Point mutations in an antibody Fv against a streptococcal lactococcin 972 family bacteriocin

The binder covers a surface of beta strands and a few loop residues on a lactococcin 972 family bacteriocin from Streptococcus. Aromatic and aliphatic side chains make up much of this surface, with charged and polar groups among them. All structures and binding effects described here are computational predictions, not measurements.

Target sequence: MKKLRQFILLGTLLATTTYGITAFAATYGNNAHGVKNTEHFQLYYVGEAWTNQRGNSAWIKYYRNGSFIGSAVAYKDNWRTDNGKVYDSVTIWDSMNPWAPKTTFTYKL

Starting antibody Fv: VH: QVQLVQSGAEVKKPGASVKVSCKAFGYNFTDHHIHWVRQAPGQGLEWVGWIAPNAGETNYAQKFQGRVTMTRDTSISTAYMELSRLRSDDTAVYYCARRGLFYNFLDIWGQGTMVTVSS VL: DIQMTQSPSSVSASVGDRVTIACRASESIEGGLNWYQQRPGKAPQLLIYAANNLQSGVPSRFSGSGSGTDFTLTINSLQPEDFATYYCQQYFGAHWTFGGGTKLEIK

Modelled complex:
Amino acid sequence: MKKLRQFILLGTLLATTTYGITAFAATYGNNAHGVKNTEHFQLYYVGEAWTNQRGNSAWIKYYRNGSFIGSAVAYKDNWRTDNGKVYDSVTIWDSMNPWAPKTTFTYKL
Amino acid sequence: QVQLVQSGAEVKKPGASVKVSCKAFGYNFTDHHIHWVRQAPGQGLEWVGWIAPNAGETNYAQKFQGRVTMTRDTSISTAYMELSRLRSDDTAVYYCARRGLFYNFLDIWGQGTMVTVSS
Amino acid sequence: DIQMTQSPSSVSASVGDRVTIACRASESIEGGLNWYQQRPGKAPQLLIYAANNLQSGVPSRFSGSGSGTDFTLTINSLQPEDFATYYCQQYFGAHWTFGGGTKLEIK
């Protein structure tokens, strides 16, 4: 799956025609505890989650046609003694078919 | 071809440690989590945990917390699972399995490594 | 952790039969469930992901259904190669868990 499509960034749609890819991203939380959804107009989403908080989780969960399909879940075990972040990610395939069910997500910080 | 090749069978005494290796072929090793799943003789599958090879993040099942360590060497595309303070009920086949590029499933499995713990 | 209970633990059936295998989660996993097939002496292989999606190359006689806590795997018109052990597995929680397995035997 290597095909890259050229996309136009963030509503500057018809003013720029550039090959090299555009994605819309939304980040929630902060550098220490957060999630991120990146929509690649080439047919997929990347969900990311991270936390440095022991005994806590951050997660992002994807749904298609109301059904849960995949997630990224970052959980730092209470037993951990280091200061590092834990990180997880997921890639969610989408469809170019305009009649296909929409992909949505929910998250927890 | 995409495959995972594991180290050979091990026989250990109670109290010892074992380290199983899992070498990846045919794909970019750092793009995929490696999971470890064990199966005692005649029993079901039991999830041990995963390692994300890029930065080495791990997630262990509660049952194994404190006894299992998962590591990797990205220069040779190899994941490792070490289980310490072995006891007889750790006797099992240990599988490594790759998390698929999309979604959350295990799409490629190693051949399994038999670990026998007996006095 | 989320516990997964499979039933029955074994089932005997004949080629051509329809078989249904159940999997129950101890709490809602919404649709976060996979099904694996394990033939004797082999590693498991993915059959179904996210409750009801067939993996590439899996015959259409396999189907999955369910959401929340109750899930089923159905095999229509059993073939000789379908005699194996089947495992459900949840990925909704941070820690993954498998069901206990259902052995499908030839009658």

Numbering is sequential along each chain and follows no antibody scheme. Binder residues are marked heavy or light. Each mutant is made from, and compared with, the template, meaning the best design so far.

Light G32F, in CDR-L1, is predicted to diminish binding sharply. The glycine only grazes target F68, and with phenylalanine the Fv has no reliable placement on the target. The close approach probably leaves no room for a ring, however well it might suit an aromatic neighbor.

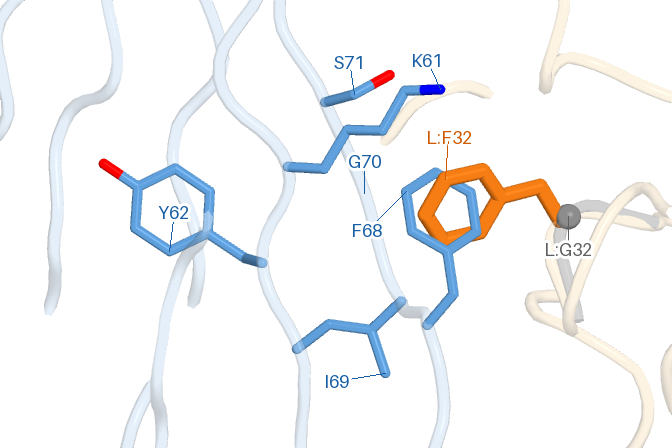
Light G32F overlaid on the template's pose, with the old residue in gray, the new one in orange and target residues, including F68 and I69, in blue. Throughout, dashed lines are the polar contacts of just the one model drawn; the text counts only contacts that most of the models share.

With heavy Y103P, in CDR-H3, predicted affinity decreases steeply. The tyrosine hydrogen-bonds to target R64 and the W93 backbone, rests against I92 and W93, and pairs its own backbone with that of target T91. The mutant's binding mode is uncertain. Proline lacks both the aromatic ring and a backbone NH, so it plausibly disrupts packing and strand pairing together.

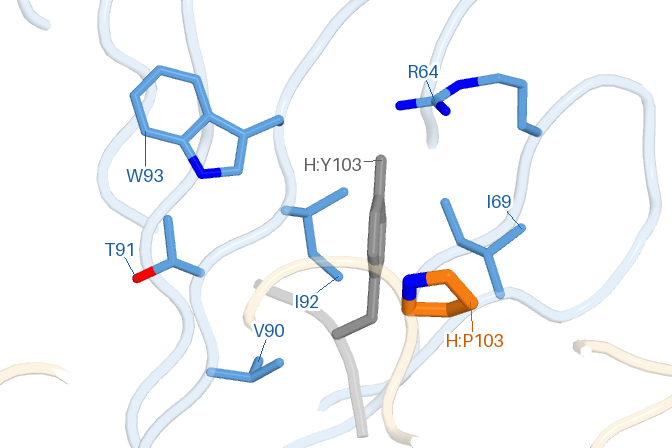
Heavy Y103P beside target R64, T91, I92 and W93.

Heavy N104T is predicted to diminish binding. This CDR-H3 asparagine hydrogen-bonds to the backbone of target S71, whereas threonine merely brushes G70 and V90. Neighboring heavy Y103 also loses its bonds to the target T91 and W93 backbones and its packing against I92, suggesting that the shorter, branched side chain unsettles the loop.

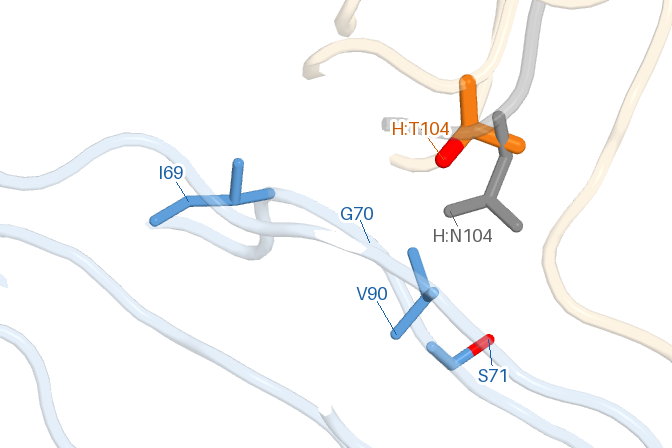
Heavy N104T near target G70, S71 and V90.

Heavy R99N, also in CDR-H3, brings a large decrease in predicted affinity. Arginine forms a salt bridge with target D88, and the mutant yields no dependable model of the complex. Asparagine is polar, but it carries no charge and is probably too short to reach the carboxylate.

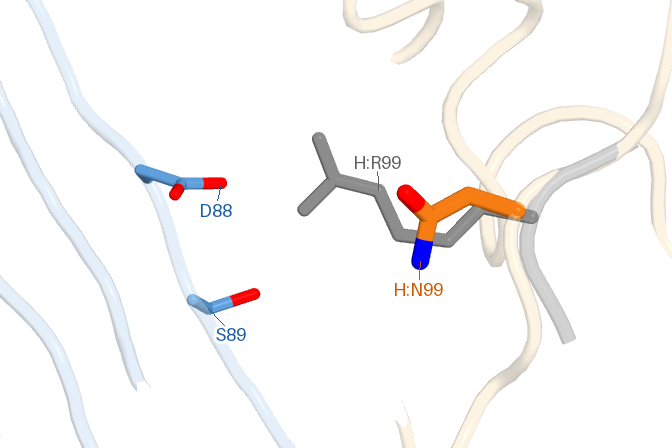
Heavy R99N overlaid on the template's pose, with target D88 and S89.

Heavy R99L is predicted to diminish binding greatly. Leucine offers nonpolar bulk but cannot form the salt bridge, and the Fv's placement again becomes uncertain. Since neither a polar nor a hydrophobic neutral residue substitutes, the charge and reach of arginine appear to be what target D88 requires.

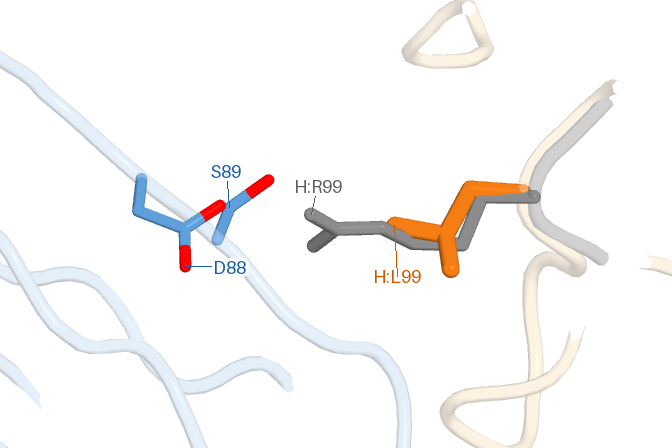
Heavy R99L superimposed on the template's pose beside target D88 and S89.

For heavy N104H, predicted affinity decreases sharply. The asparagine that bonds to the target S71 backbone is gone, and no well-defined complex emerges. Taken with the threonine mutant, this suggests that the site depends on the size and geometry of the amide, beyond simple polarity.

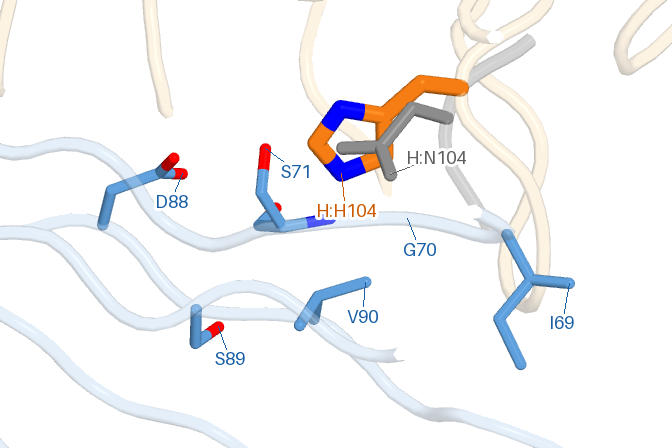
Heavy N104H among target G70, S71, S89 and V90.

Light F92L, in CDR-L3, leaves predicted affinity essentially unchanged. Leucine lies against target K61 and F68 just as phenylalanine does, so aromaticity seems dispensable here. Light E30 gains a salt bridge to target K61 and light H95 meets target Y75, while light A50 loses contact with target I69. The template keeps phenylalanine.

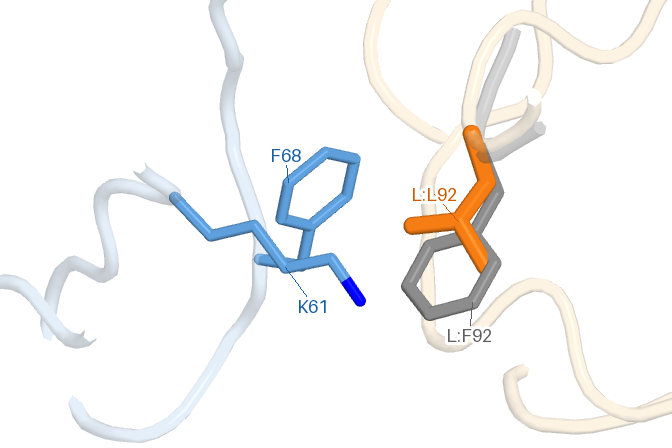
Light F92L with target K61 and F68.

Light G32R is predicted to diminish binding severely. Where glycine sits just within reach of target F68, arginine leaves the Fv without a credible bound position. A flexible, charged side chain thus fares like the rigid phenylalanine, which points to lack of space as the shared cause.

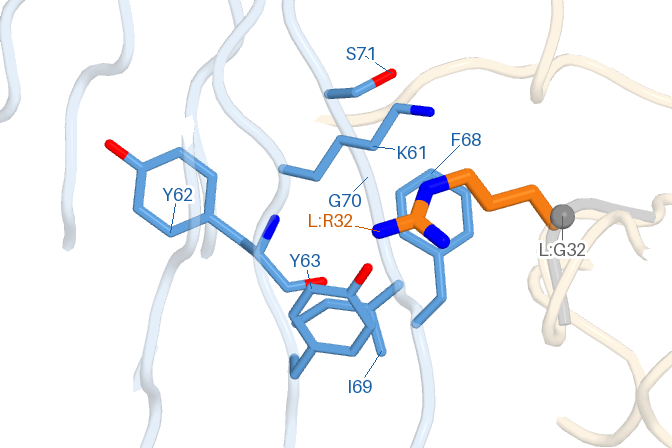
Light G32R overlaid on the template's pose near target K61, Y63 and F68.

With light A94W, in CDR-L3, predicted affinity decreases. Alanine contacts target Y75, and tryptophan reaches both Y75 and V73. However, heavy W50 loses its packing against target D88, and heavy Y103 its bond to the target W93 backbone. The bulky ring may shift the Fv, gaining local contact at a greater cost elsewhere.

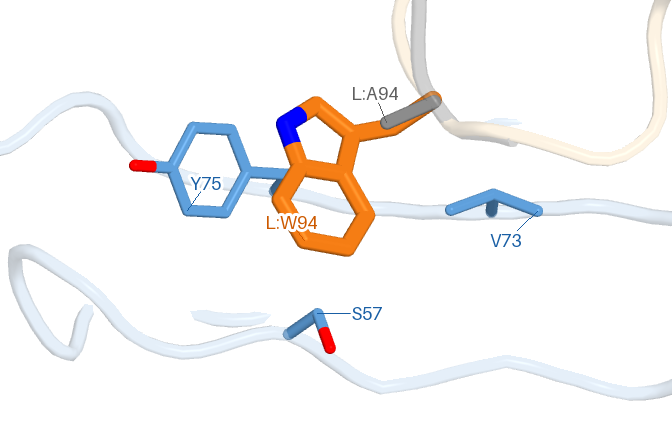
Light A94W beside target S57, V73 and Y75.

Light Y91F is predicted to boost binding, and this mutant replaces the starting Fv as the template. The CDR-L3 tyrosine lies against target F68 and I69 and hydrogen-bonds to the I69 backbone, while phenylalanine retains only the F68 contact. These contacts do not explain the gain. One possibility is that burying the hydroxyl costs more than its hydrogen bond returns.

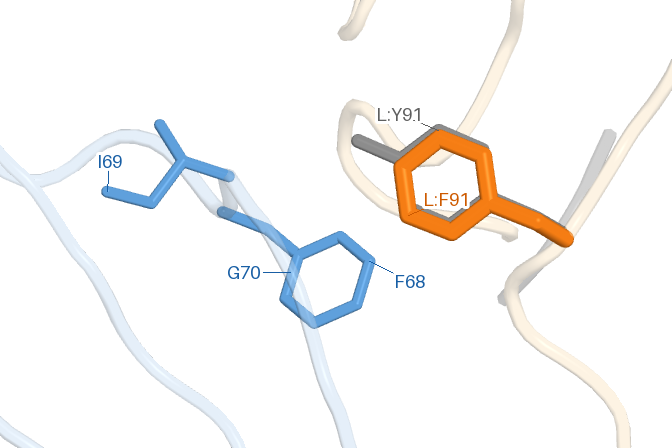
Light Y91F next to target F68, I69 and G70.

Heavy E57Y, in CDR-H2, increases predicted affinity and is carried forward. Both side chains contact target Y87, but an aromatic ring is probably a better partner for it than a carboxylate. Changes elsewhere may contribute: heavy R99 adds a hydrogen bond to the target S89 backbone, and light H95 settles against target Y75.

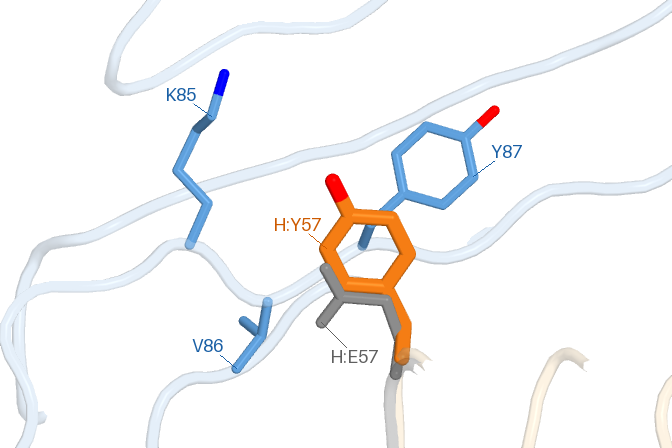
Heavy E57Y with target K85, V86 and Y87.

Heavy A52L is predicted to boost binding and joins the template. Alanine at this CDR-H2 position makes no consistent contact with the target, whereas leucine reaches target Y87. The longer side chain likely fills a gap, extending the hydrophobic cover of the ring that heavy Y57 already touches.

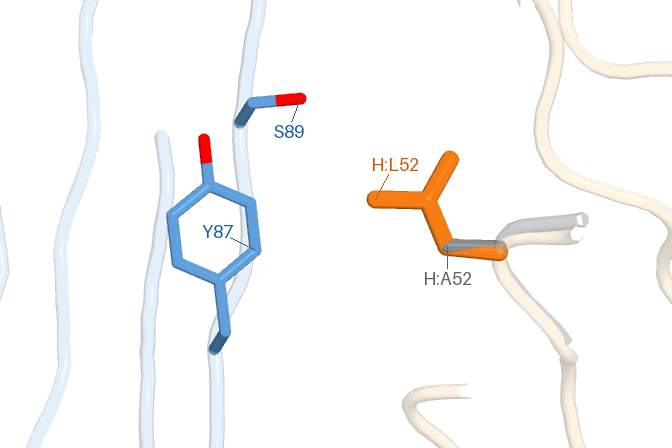
Heavy A52L near target Y87 and S89.

Heavy H33Y, in CDR-H1, makes little difference to predicted affinity and is not retained. Histidine hydrogen-bonds to target D88; tyrosine preserves that interaction and also bonds to the side chain and backbone of S89. The added bonds may only repay the cost of displacing water from these groups.

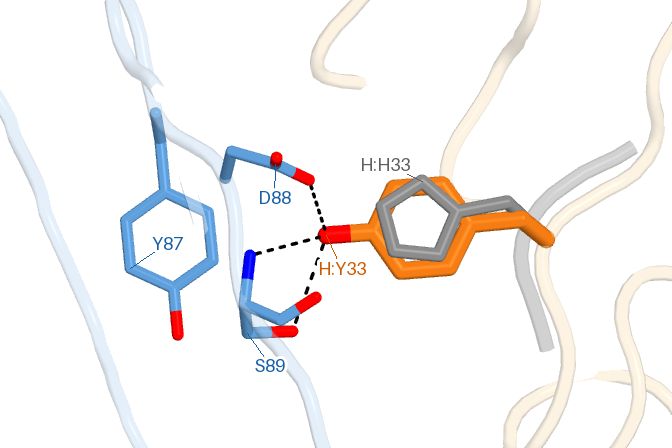
Heavy H33Y beside target Y87, D88 and S89.

With light H95R, in CDR-L3, predicted affinity holds steady, so histidine stays. In the current template it rests on target Y75 and hydrogen-bonds to D77, and arginine trades both for a salt bridge with D77. Light A94 switches from target Y75 to V73, and the heavy T58 backbone loses a hydrogen bond to target R80. The gains and losses appear to cancel.

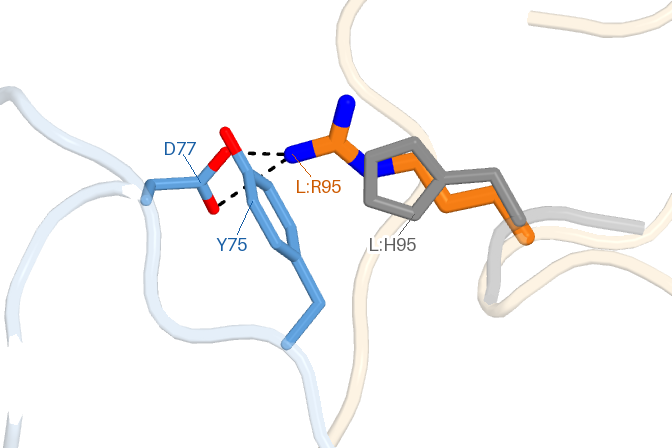
Light H95R with target Y75 and D77.

Heavy Y103K is predicted to diminish binding drastically. The template's tyrosine bonds to target R64, pairs with the T91 backbone and nestles among I69, I92 and W93, but lysine holds no lasting contact. Losses elsewhere include the bond from heavy N104 to target S71. Lysine has the backbone NH that proline lacks, so the missing tyrosine side chain is the likelier common cause, perhaps compounded here by repulsion from target R64.

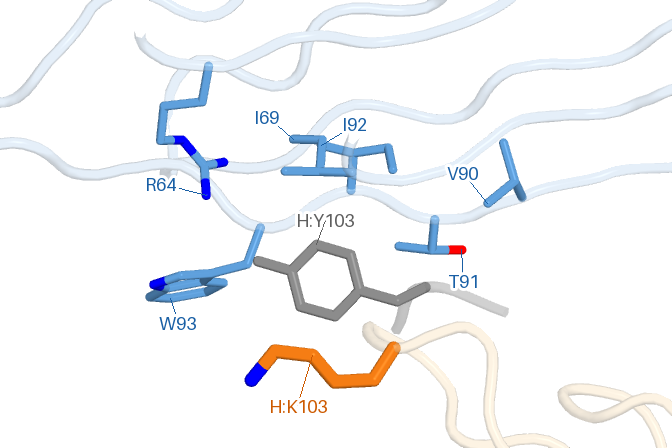
Heavy Y103K among target R64, I69, T91, I92 and W93.

Light E30Y, in CDR-L1, decreases predicted affinity. Glutamate hydrogen-bonds to target Y63 and lies against Y63 and F68, while tyrosine keeps only the packing with Y63. New contacts elsewhere, such as light F91 with target I69, accompany the loss of heavy F102 packing against target Y44 and of the heavy T58 backbone bond to target R80. Glutamate probably fits better because it can accept a hydrogen bond while staying close to both rings.

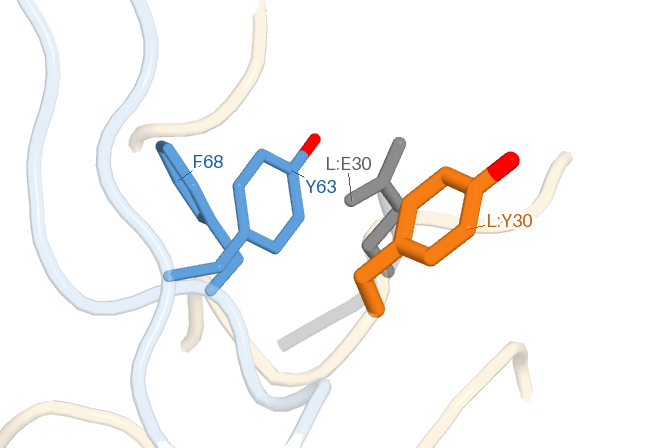
Light E30Y beside target Y63 and F68.

The best design overall combines heavy A52L/E57Y with light Y91F. Its predicted affinity is far higher than that of the starting Fv, and its interface is modelled with confidence.

Final antibody Fv: VH: QVQLVQSGAEVKKPGASVKVSCKAFGYNFTDHHIHWVRQAPGQGLEWVGWILPNAGYTNYAQKFQGRVTMTRDTSISTAYMELSRLRSDDTAVYYCARRGLFYNFLDIWGQGTMVTVSS VL: DIQMTQSPSSVSASVGDRVTIACRASESIEGGLNWYQQRPGKAPQLLIYAANNLQSGVPSRFSGSGSGTDFTLTINSLQPEDFATYYCQQFFGAHWTFGGGTKLEIK

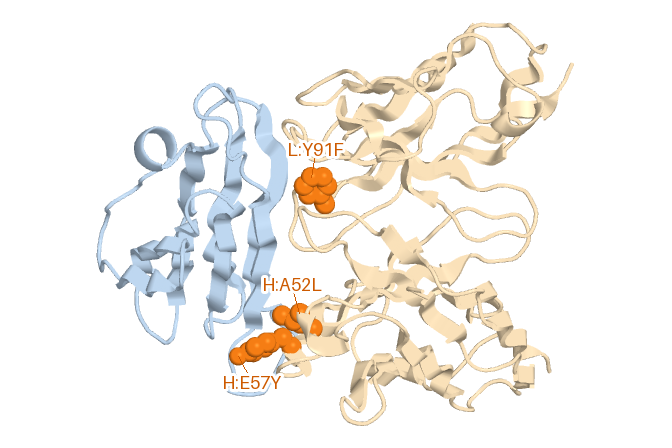
The whole final complex, with the target in pale blue, the binder in pale orange and the side chains of heavy A52L/E57Y and light Y91F as orange spheres.

The predictions favor a binder anchored through CDR-H3: arginine at heavy 99 to pair with target D88, tyrosine at heavy 103 to engage target R64 and the strand from T91 to W93, and asparagine at heavy 104 to bond with the target S71 backbone. Around this core they favor hydrophobic packing on the target's aromatic rings, with leucine at heavy 52 and tyrosine at heavy 57 against Y87, and phenylalanine at light 91 against F68. Light 30 does better as glutamate than as tyrosine, and light 32 is best left as glycine.

There is latitude at light 92 (phenylalanine or leucine), heavy 33 (histidine or tyrosine) and light 95 (histidine or arginine), where new polar contacts bring no clear predicted benefit. The predictions argue against bulky side chains at light 32 and light 94, loss of the positive charge at heavy 99, and replacement of the heavy 103 ring or the heavy 104 amide.